# Side-chain requirements of a minibinder against an octanoyltransferase

The target was an octanoyltransferase from Pseudomonadota.

Target sequence: MIPDLVWEVADGLTDYPAALARMQELAAAIRAGTEPERIWLVEHPPLYTAGTSADPAELVDPARLPVFEAGRGGRYTYHGPGQRTVYVMLDLAARGRDVRRFVASLEQWLIAALGDFGITAHIIPGKIGVWVDGKRGLAKIGAIGIRVQRWVSFHGISLNVDPELADFEGIIPCGLSDPVTSLRAEGSNATMMQLDAALRRHLPAMLSRLAI

Starting binder sequence: DKKERIFDKFPEEFEKLAREKGIDPEDIDLLLFYYIWQERENLSEKEIEEKAKKLIEKSLKKLLEAQQ

Co-folded model of the target and the binder:
């Protein structure tokens, strides 16, 4: 039997302030028992978000794109067309109450999905996200930024299919930051739809890592 | 492990400070400290405590401002 988890794929580009408001409403409703858990796949117009650990100096070109405060942990990140953003609203109270295991399960989910396209990704201690050592050297291909309130998660992950990688330059301080990459830049012709299917194929394994 | 014991105390300390400032403990982000935890191998115990205290103070300030 498939759980009451909802898999939702947005059409077109999703407005970020509206998405943030919706995530907060869904997380509250999940805690209240009035909505099911949800995996929500979106693409955003080009924008930056600032996490709670963001340093203003990291916003190198503040006029490049609109900037939103996200409330999630972490630093600055980019969203835009060609990047799959996945908002993960799970009731962790029912899934073992372990935020460290939750983040690890998300990491393995992204690694597994990328593997379907011949991309070998890995974790680097001290550098959150998923990384490849490929055509652009050591580079970040996926980001993880999660918030957990009242044991319900929201925010989530992103994977770079074919975004405008130059847009990351507005939030990376000088040449000291590690570069970013994408499936396209690593030589994959995978589409957004193919990545979504891979994420869905590997979702049961991700959820099973959260089992009590 | 001393670093793990230090991290295990932060949620309780955060909740206590939130209550003292009139903030609902249910509004606290449980993952606030995870990102410091990820960097722990590069941080001393003192640096971990300092970063966590700053993060708690920043988070509480934003929550209080949202109540205004």

All structures and all effects on binding described here were computed from predictions of the interface, and none was measured.

## Helix and loop positions in the starting binder

The first mutant changed lysine 58 to leucine in helix 3 of the binder. Its parent, the starting design, could not be placed reliably on the target, so Lys58 had no assignable partner. On this prediction, the edit would make binding weaker. The mutant also lacked a dependable pose, leaving no contacts to explain the decline, and Lys58 was kept.

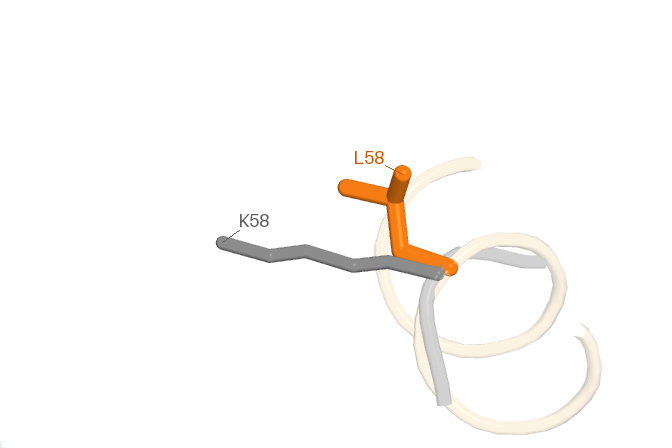
Lysine 58 to leucine, with the parent laid onto the mutant's pose and no target residue near enough to draw; close-ups show the old side chain in gray, the new one in orange and target residues in blue. In every panel, a dashed line is a polar contact in that particular model; a bond that most other predictions lack is treated as absent in the text.

The second mutant changed aspartate 29 to tryptophan in the binder loop between helices 1 and 2, where the contacts were likewise undefined. It was predicted to be a worse binder than the parent. A small acid had given way to a bulky aromatic ring, but without a settled complex neither size nor charge could be held responsible.

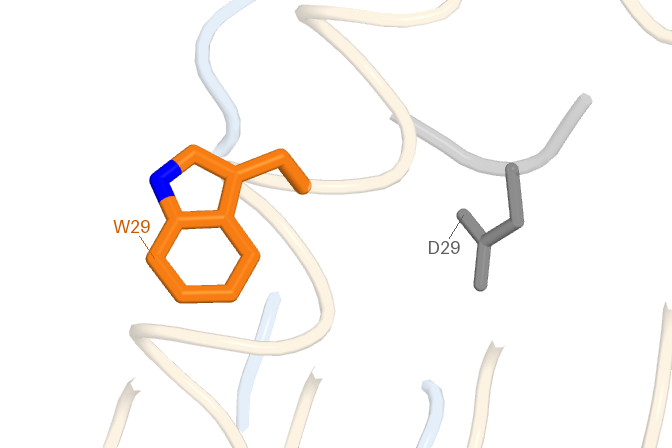
Aspartate 29 to tryptophan, with the parent laid onto the mutant's pose and no target residue within drawing range.

In the same loop, glutamate 26 to phenylalanine replaced another acid with no known partner. The computed affinity declined. The binder's position remained uncertain, so the cause could not be traced, and the starting design stayed the parent.

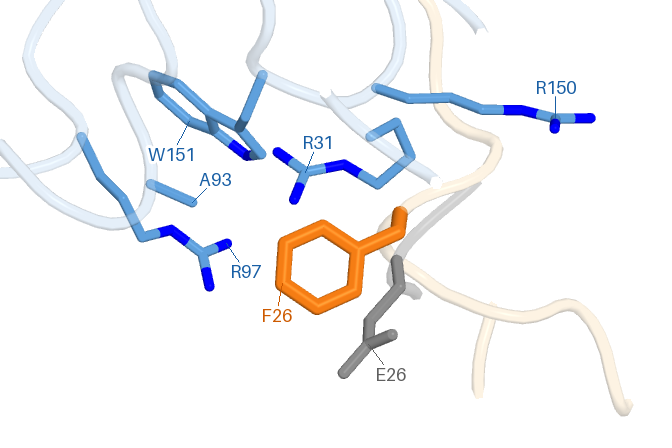
Glutamate 26 to phenylalanine, with the parent laid onto the mutant's pose, near target Arg31, Ala93, Arg97, Arg150 and Trp151.

Glutamine 38 to phenylalanine altered binder helix 2, again at a residue whose contacts could not be assigned. With this edit in place, the binder was expected to bind the target less well. Phenylalanine lacks the hydrogen-bonding amide of glutamine, although no reliable pose emerged to show whether that mattered.

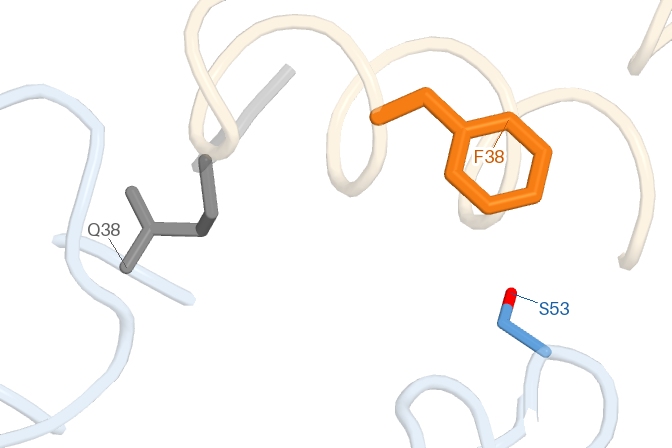
Glutamine 38 to phenylalanine, with the parent laid onto the mutant's pose, near target Ser53.

The next mutant combined leucine 30 to methionine with leucine 31 to alanine, at neighbouring binder loop positions with no defined partners. Placed in the parent, the pair seemed favorable to predicted binding. The binder now adopted a well-defined pose. Met30 formed a main-chain hydrogen bond with the backbone of target Val148 and rested against Val148 and Trp151, while Ala31 lay against the target strand at Ile146, Arg147 and Val148.

A smaller side chain at position 31 may have let the loop approach the strand, or an unbranched one at position 30 may have fitted more easily. Neither edit was tested alone, so the credit could not be divided. The double mutant became the parent.

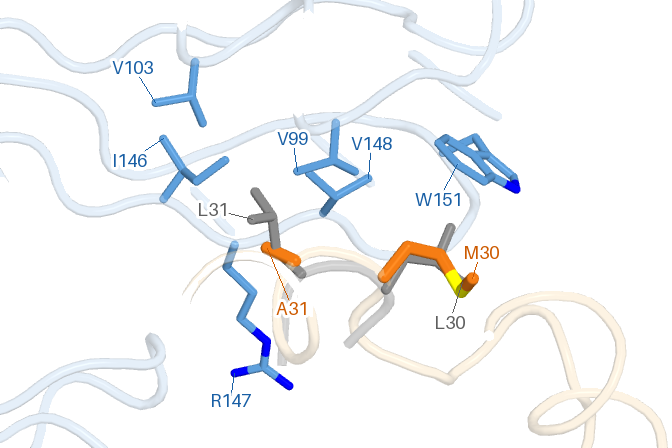
Leucine 30 to methionine and leucine 31 to alanine, with target Val99, Val103, Ile146, Arg147, Val148 and Trp151.

## The flanking helices

Aspartate 8 to glutamate lengthened an acid in binder helix 1 that formed a salt bridge with target Arg100. By this prediction, binding would be about the same. Glu8 held no lasting contact with the target, but binder Glu4 took up a salbridge-forming position and paired with Arg100. One acid had apparently substituted for another, and the edit was not carried forward.

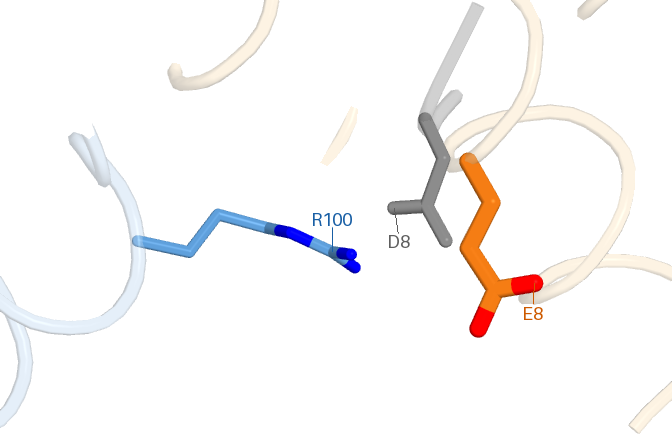
Aspartate 8 to glutamate, with target Arg100.

Lysine 62 to leucine changed a residue of binder helix 3 that had no persistent contact with the target. The mutant was modelled as about as good a binder as the parent. Leu62 found no stable partner either, which probably explained why removing the charge mattered so little. Lys62 was retained.

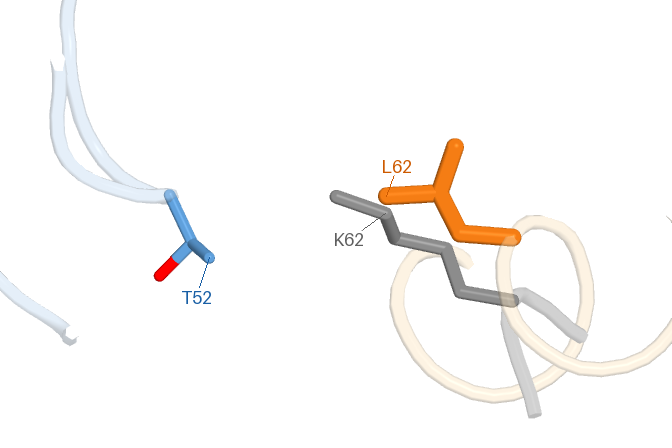
Lysine 62 to leucine, with target Thr52.

## The loop along the target strand

Methionine 30 to tyrosine was made together with tryptophan 37 to serine. In the parent, Met30 engaged target Val148 and Trp151, and Trp37 of helix 2 lay against target Arg100. The predicted affinity held roughly steady.

Tyr30 still touched target Trp151 but lost both the packing and the backbone hydrogen bond with Val148, and Ser37 had no regular partner. Binder Asp27 and Ala31 also lost their respective contacts with target Gln149 and Arg147. Binder Gln38 now bonded to the backbone of target Gly126 through its side chain instead of its main chain. These changes, mostly losses, did not account for the neutral result, and the effects of the two edits could not be separated. Neither was kept.

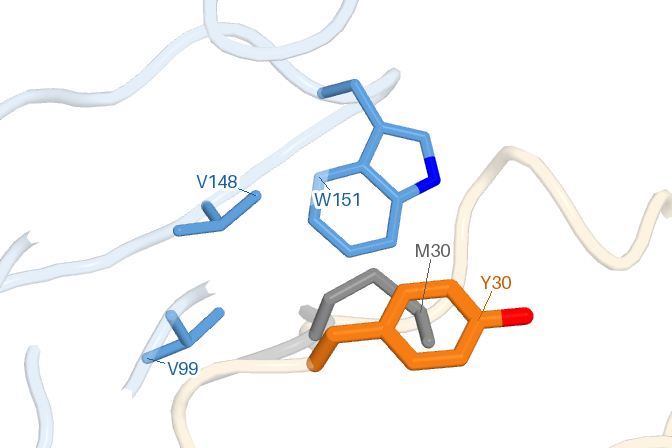
Methionine 30 to tyrosine, with target Val99, Val148 and Trp151.

Aspartate 29 to leucine replaced a binder loop residue that sat against target Arg147 and hydrogen-bonded to the backbone of Val148. With leucine in place, the binder was predicted to bind far worse, and it could no longer be positioned with confidence. Leucine resembles aspartate in shape, but its side chain can neither accept a hydrogen bond nor complement an arginine's charge. The carboxylate therefore seemed to help anchor the loop, and Asp29 stayed.

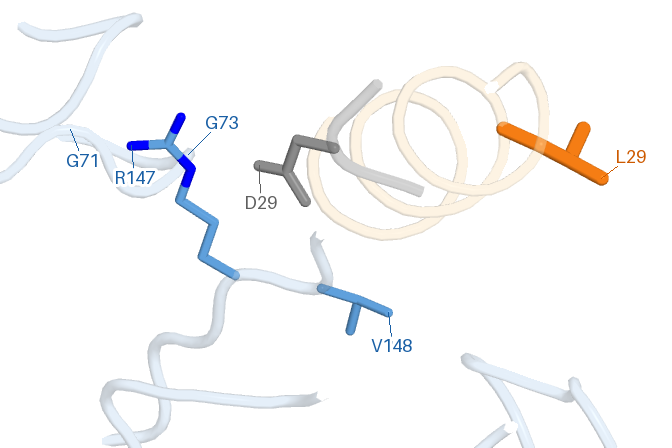
Aspartate 29 to leucine, with the mutant laid onto the parent's pose, near target Gly71, Gly73, Arg147 and Val148.

Methionine 30 to glutamine returned to the binder residue that paired with the backbone of target Val148 and leaned on Val148 and Trp151. In the prediction, this edit appeared to favor binding. Gln30 preserved those contacts and added hydrogen bonds to the backbone of target Arg150 and Trp151. Binder Ala31 gained contact with target Val99, as did binder Tyr34 with Val99 and Arg100. Meanwhile, binder Asp8, Asp27 and Ala31 lost their links to target Arg100, Gln149 and Arg147, respectively.

Glutamine has about the reach of methionine but ends in an amide, which probably let it fill the same space while satisfying exposed backbone groups. This mutant became the parent.

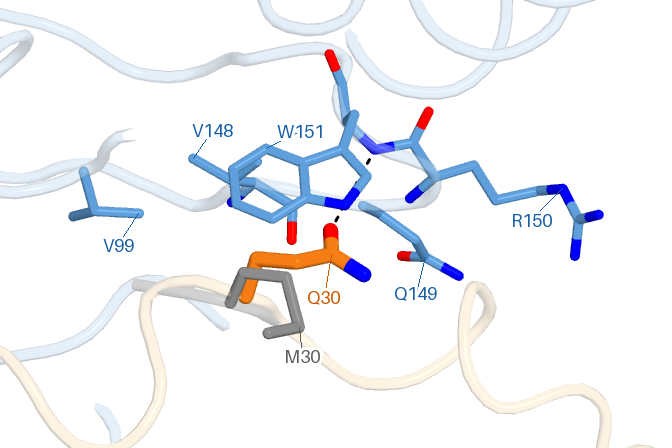
Methionine 30 to glutamine, with target Val99, Val148, Gln149, Arg150 and Trp151.

## The helices facing target Arg100 and the glycine-bearing loops

Phenylalanine 7 to isoleucine changed a residue of binder helix 1 that only grazed target Arg100. On this prediction, the edit would make binding stronger. Ile7 was just as marginal a contact, but binder Asp8 regained its salt bridge with Arg100. Binder Gln38 also settled against target Gly126 and hydrogen-bonded to the backbone of Lys127. The benefit was thus probably indirect, perhaps because the smaller side chain let the helices seat differently. The edit was carried into the new parent.

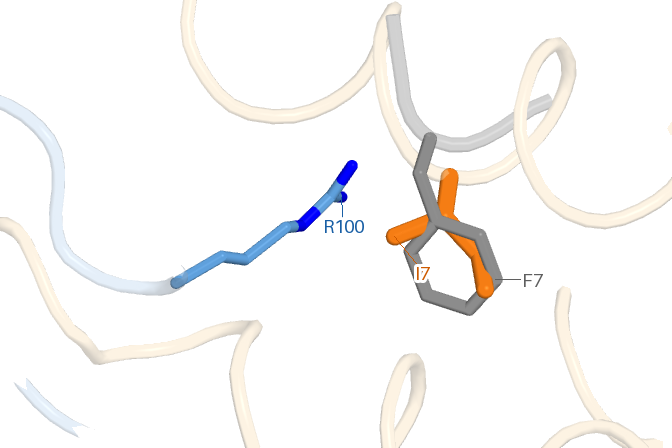
Phenylalanine 7 to isoleucine, with target Arg100.

Glutamate 39 to lysine reversed a charge in binder helix 2, at a residue in glancing contact with target Arg75 and Gly126. The mutant was predicted to be a far worse binder than the parent, and it had no trustworthy pose. Repulsion between the new lysine and target Arg75 was a plausible cause, since charges can interact without close packing. Glu39 was kept.

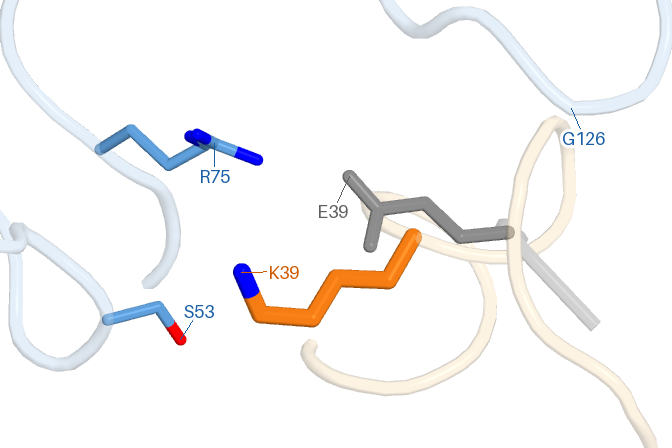
Glutamate 39 to lysine, with the mutant laid onto the parent's pose, near target Ser53, Arg75 and Gly126.

Tyrosine 35 to glutamate replaced a ring in binder helix 2 that lay over target Gly73, Gly74 and Ile128 and hydrogen-bonded to the backbone of Ile146. The computed affinity was essentially unchanged. Glu35 kept the same packing partners and exchanged the Ile146 bond for hydrogen bonds to target Ser53 and the backbone of Gly74. The new polar contacts seemed to compensate for the old one, and the parent retained Tyr35.

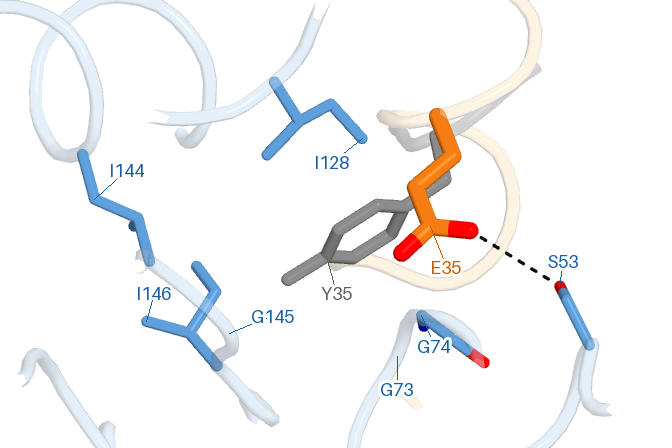
Tyrosine 35 to glutamate, with target Ser53, Gly73, Gly74, Ile128, Ile144, Gly145 and Ile146.

Tryptophan 37 to glutamine exchanged the binder indole resting on target Arg100 for an amide. With this edit, the binder was expected to bind much more weakly. Gln37 hydrogen-bonded to Arg100, but binder Glu4 and Asp8 lost their salt bridges to that arginine, and binder Ala31 came away from target Val148. New contacts from binder Asp27 to target Gln149 and from binder Tyr35 to target Ile146 evidently did not compensate.

The indole may have held Arg100 within reach of the acids. However, serine at this position had been tolerated alongside Tyr30 in an earlier parent, so either that role depended on context or glutamine was itself disruptive. Trp37 remained.

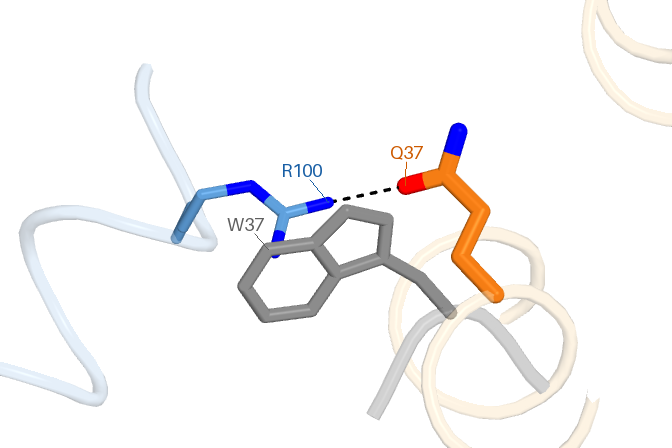
Tryptophan 37 to glutamine, with target Arg100.

Glutamate 39 to methionine put a neutral side chain where the binder's acid had brushed target Arg75 and Gly126. The edit seemed inconsequential for predicted binding and was not adopted. Met39 made only faint contact with Gly126, and binder Gln38 stopped packing against that glycine. Together with the lysine mutant, this suggested that position 39 did not need a negative charge but tolerated a positive one poorly.

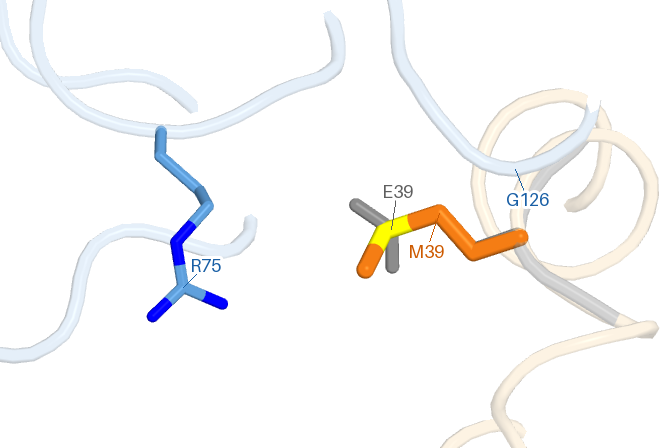
Glutamate 39 to methionine, with target Arg75 and Gly126.

## The loop beside target Arg147

Aspartate 29 to lysine reversed the charge of the binder residue that adjoined target Arg147 and bonded to the backbone of Val148. On this prediction, binding would be far weaker. As with leucine, no reliable pose remained. The likely shared cause was loss of the carboxylate's hydrogen bond, here perhaps compounded by repulsion from Arg147. The parent was unchanged.

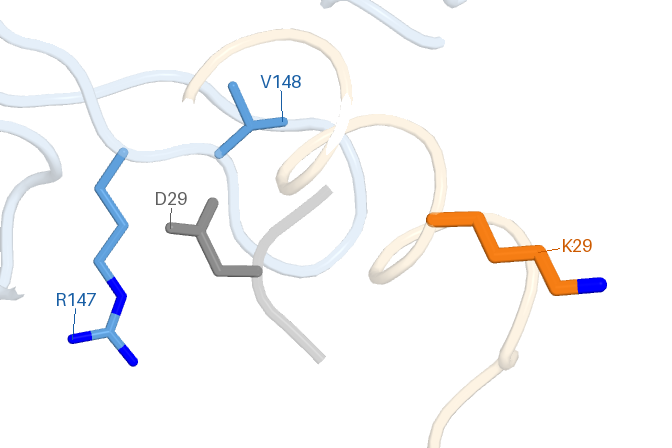
Aspartate 29 to lysine, with the mutant laid onto the parent's pose, near target Arg147 and Val148.

## The interface as a whole

The best design carried phenylalanine 7 to isoleucine, leucine 30 to glutamine and leucine 31 to alanine. It was predicted to bind far better than the starting design, with a confidently modelled interface.

Best binder sequence: DKKERIIDKFPEEFEKLAREKGIDPEDIDQALFYYIWQERENLSEKEIEEKAKKLIEKSLKKLLEAQQ

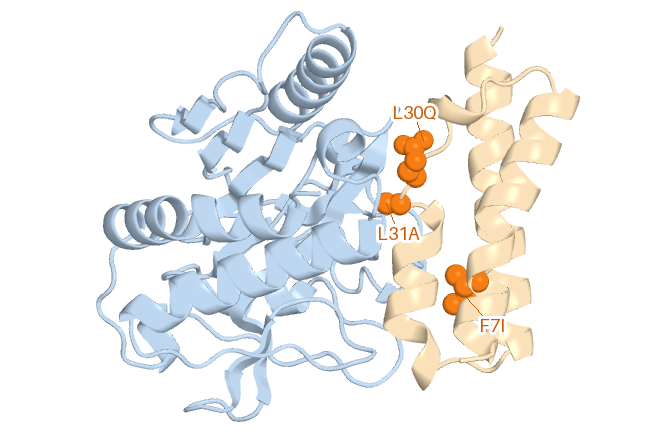
The whole final complex, with the target in pale blue, the binder in pale orange and side chains that differ from the start as orange spheres.

The predictions favored a binder loop lying closely along the target strand around Val148. Binder position 29 did best as aspartate, which bonded to the target backbone beside Arg147, whereas tryptophan, leucine and lysine all fared worse. Position 30 favored glutamine, which combined packing with hydrogen bonds to the backbone. A small alanine fitted at position 31, although its contribution was never isolated. Binder Asp24 and Asp27 paired with target Arg150, and binder Glu26 bonded to that arginine's backbone.

Around target Arg100, the favored arrangement combined the binder's acids Glu4 and Asp8 with its aromatic Tyr34 and Trp37, and isoleucine was preferred to phenylalanine at position 7. Binder Gln38 hydrogen-bonded along the target backbone from Gly126 to Ile128, supported by binder Asn42 at Gly126, while binder Lys58 reached the backbone of target Thr52. Binder position 35 accepted either tyrosine or glutamate, both able to pack and hydrogen-bond.

The predictions argued against lysine at binder positions 29 and 39, each near a target arginine, and against glutamine in place of Trp37. Hydrophobic replacements at positions 26, 38 and 58 were also disfavored, though tested only in the poorly positioned starting design. Overall, they favored a binder that met this target's arginines with acids and aromatic rings, and its exposed backbone with polar side chains.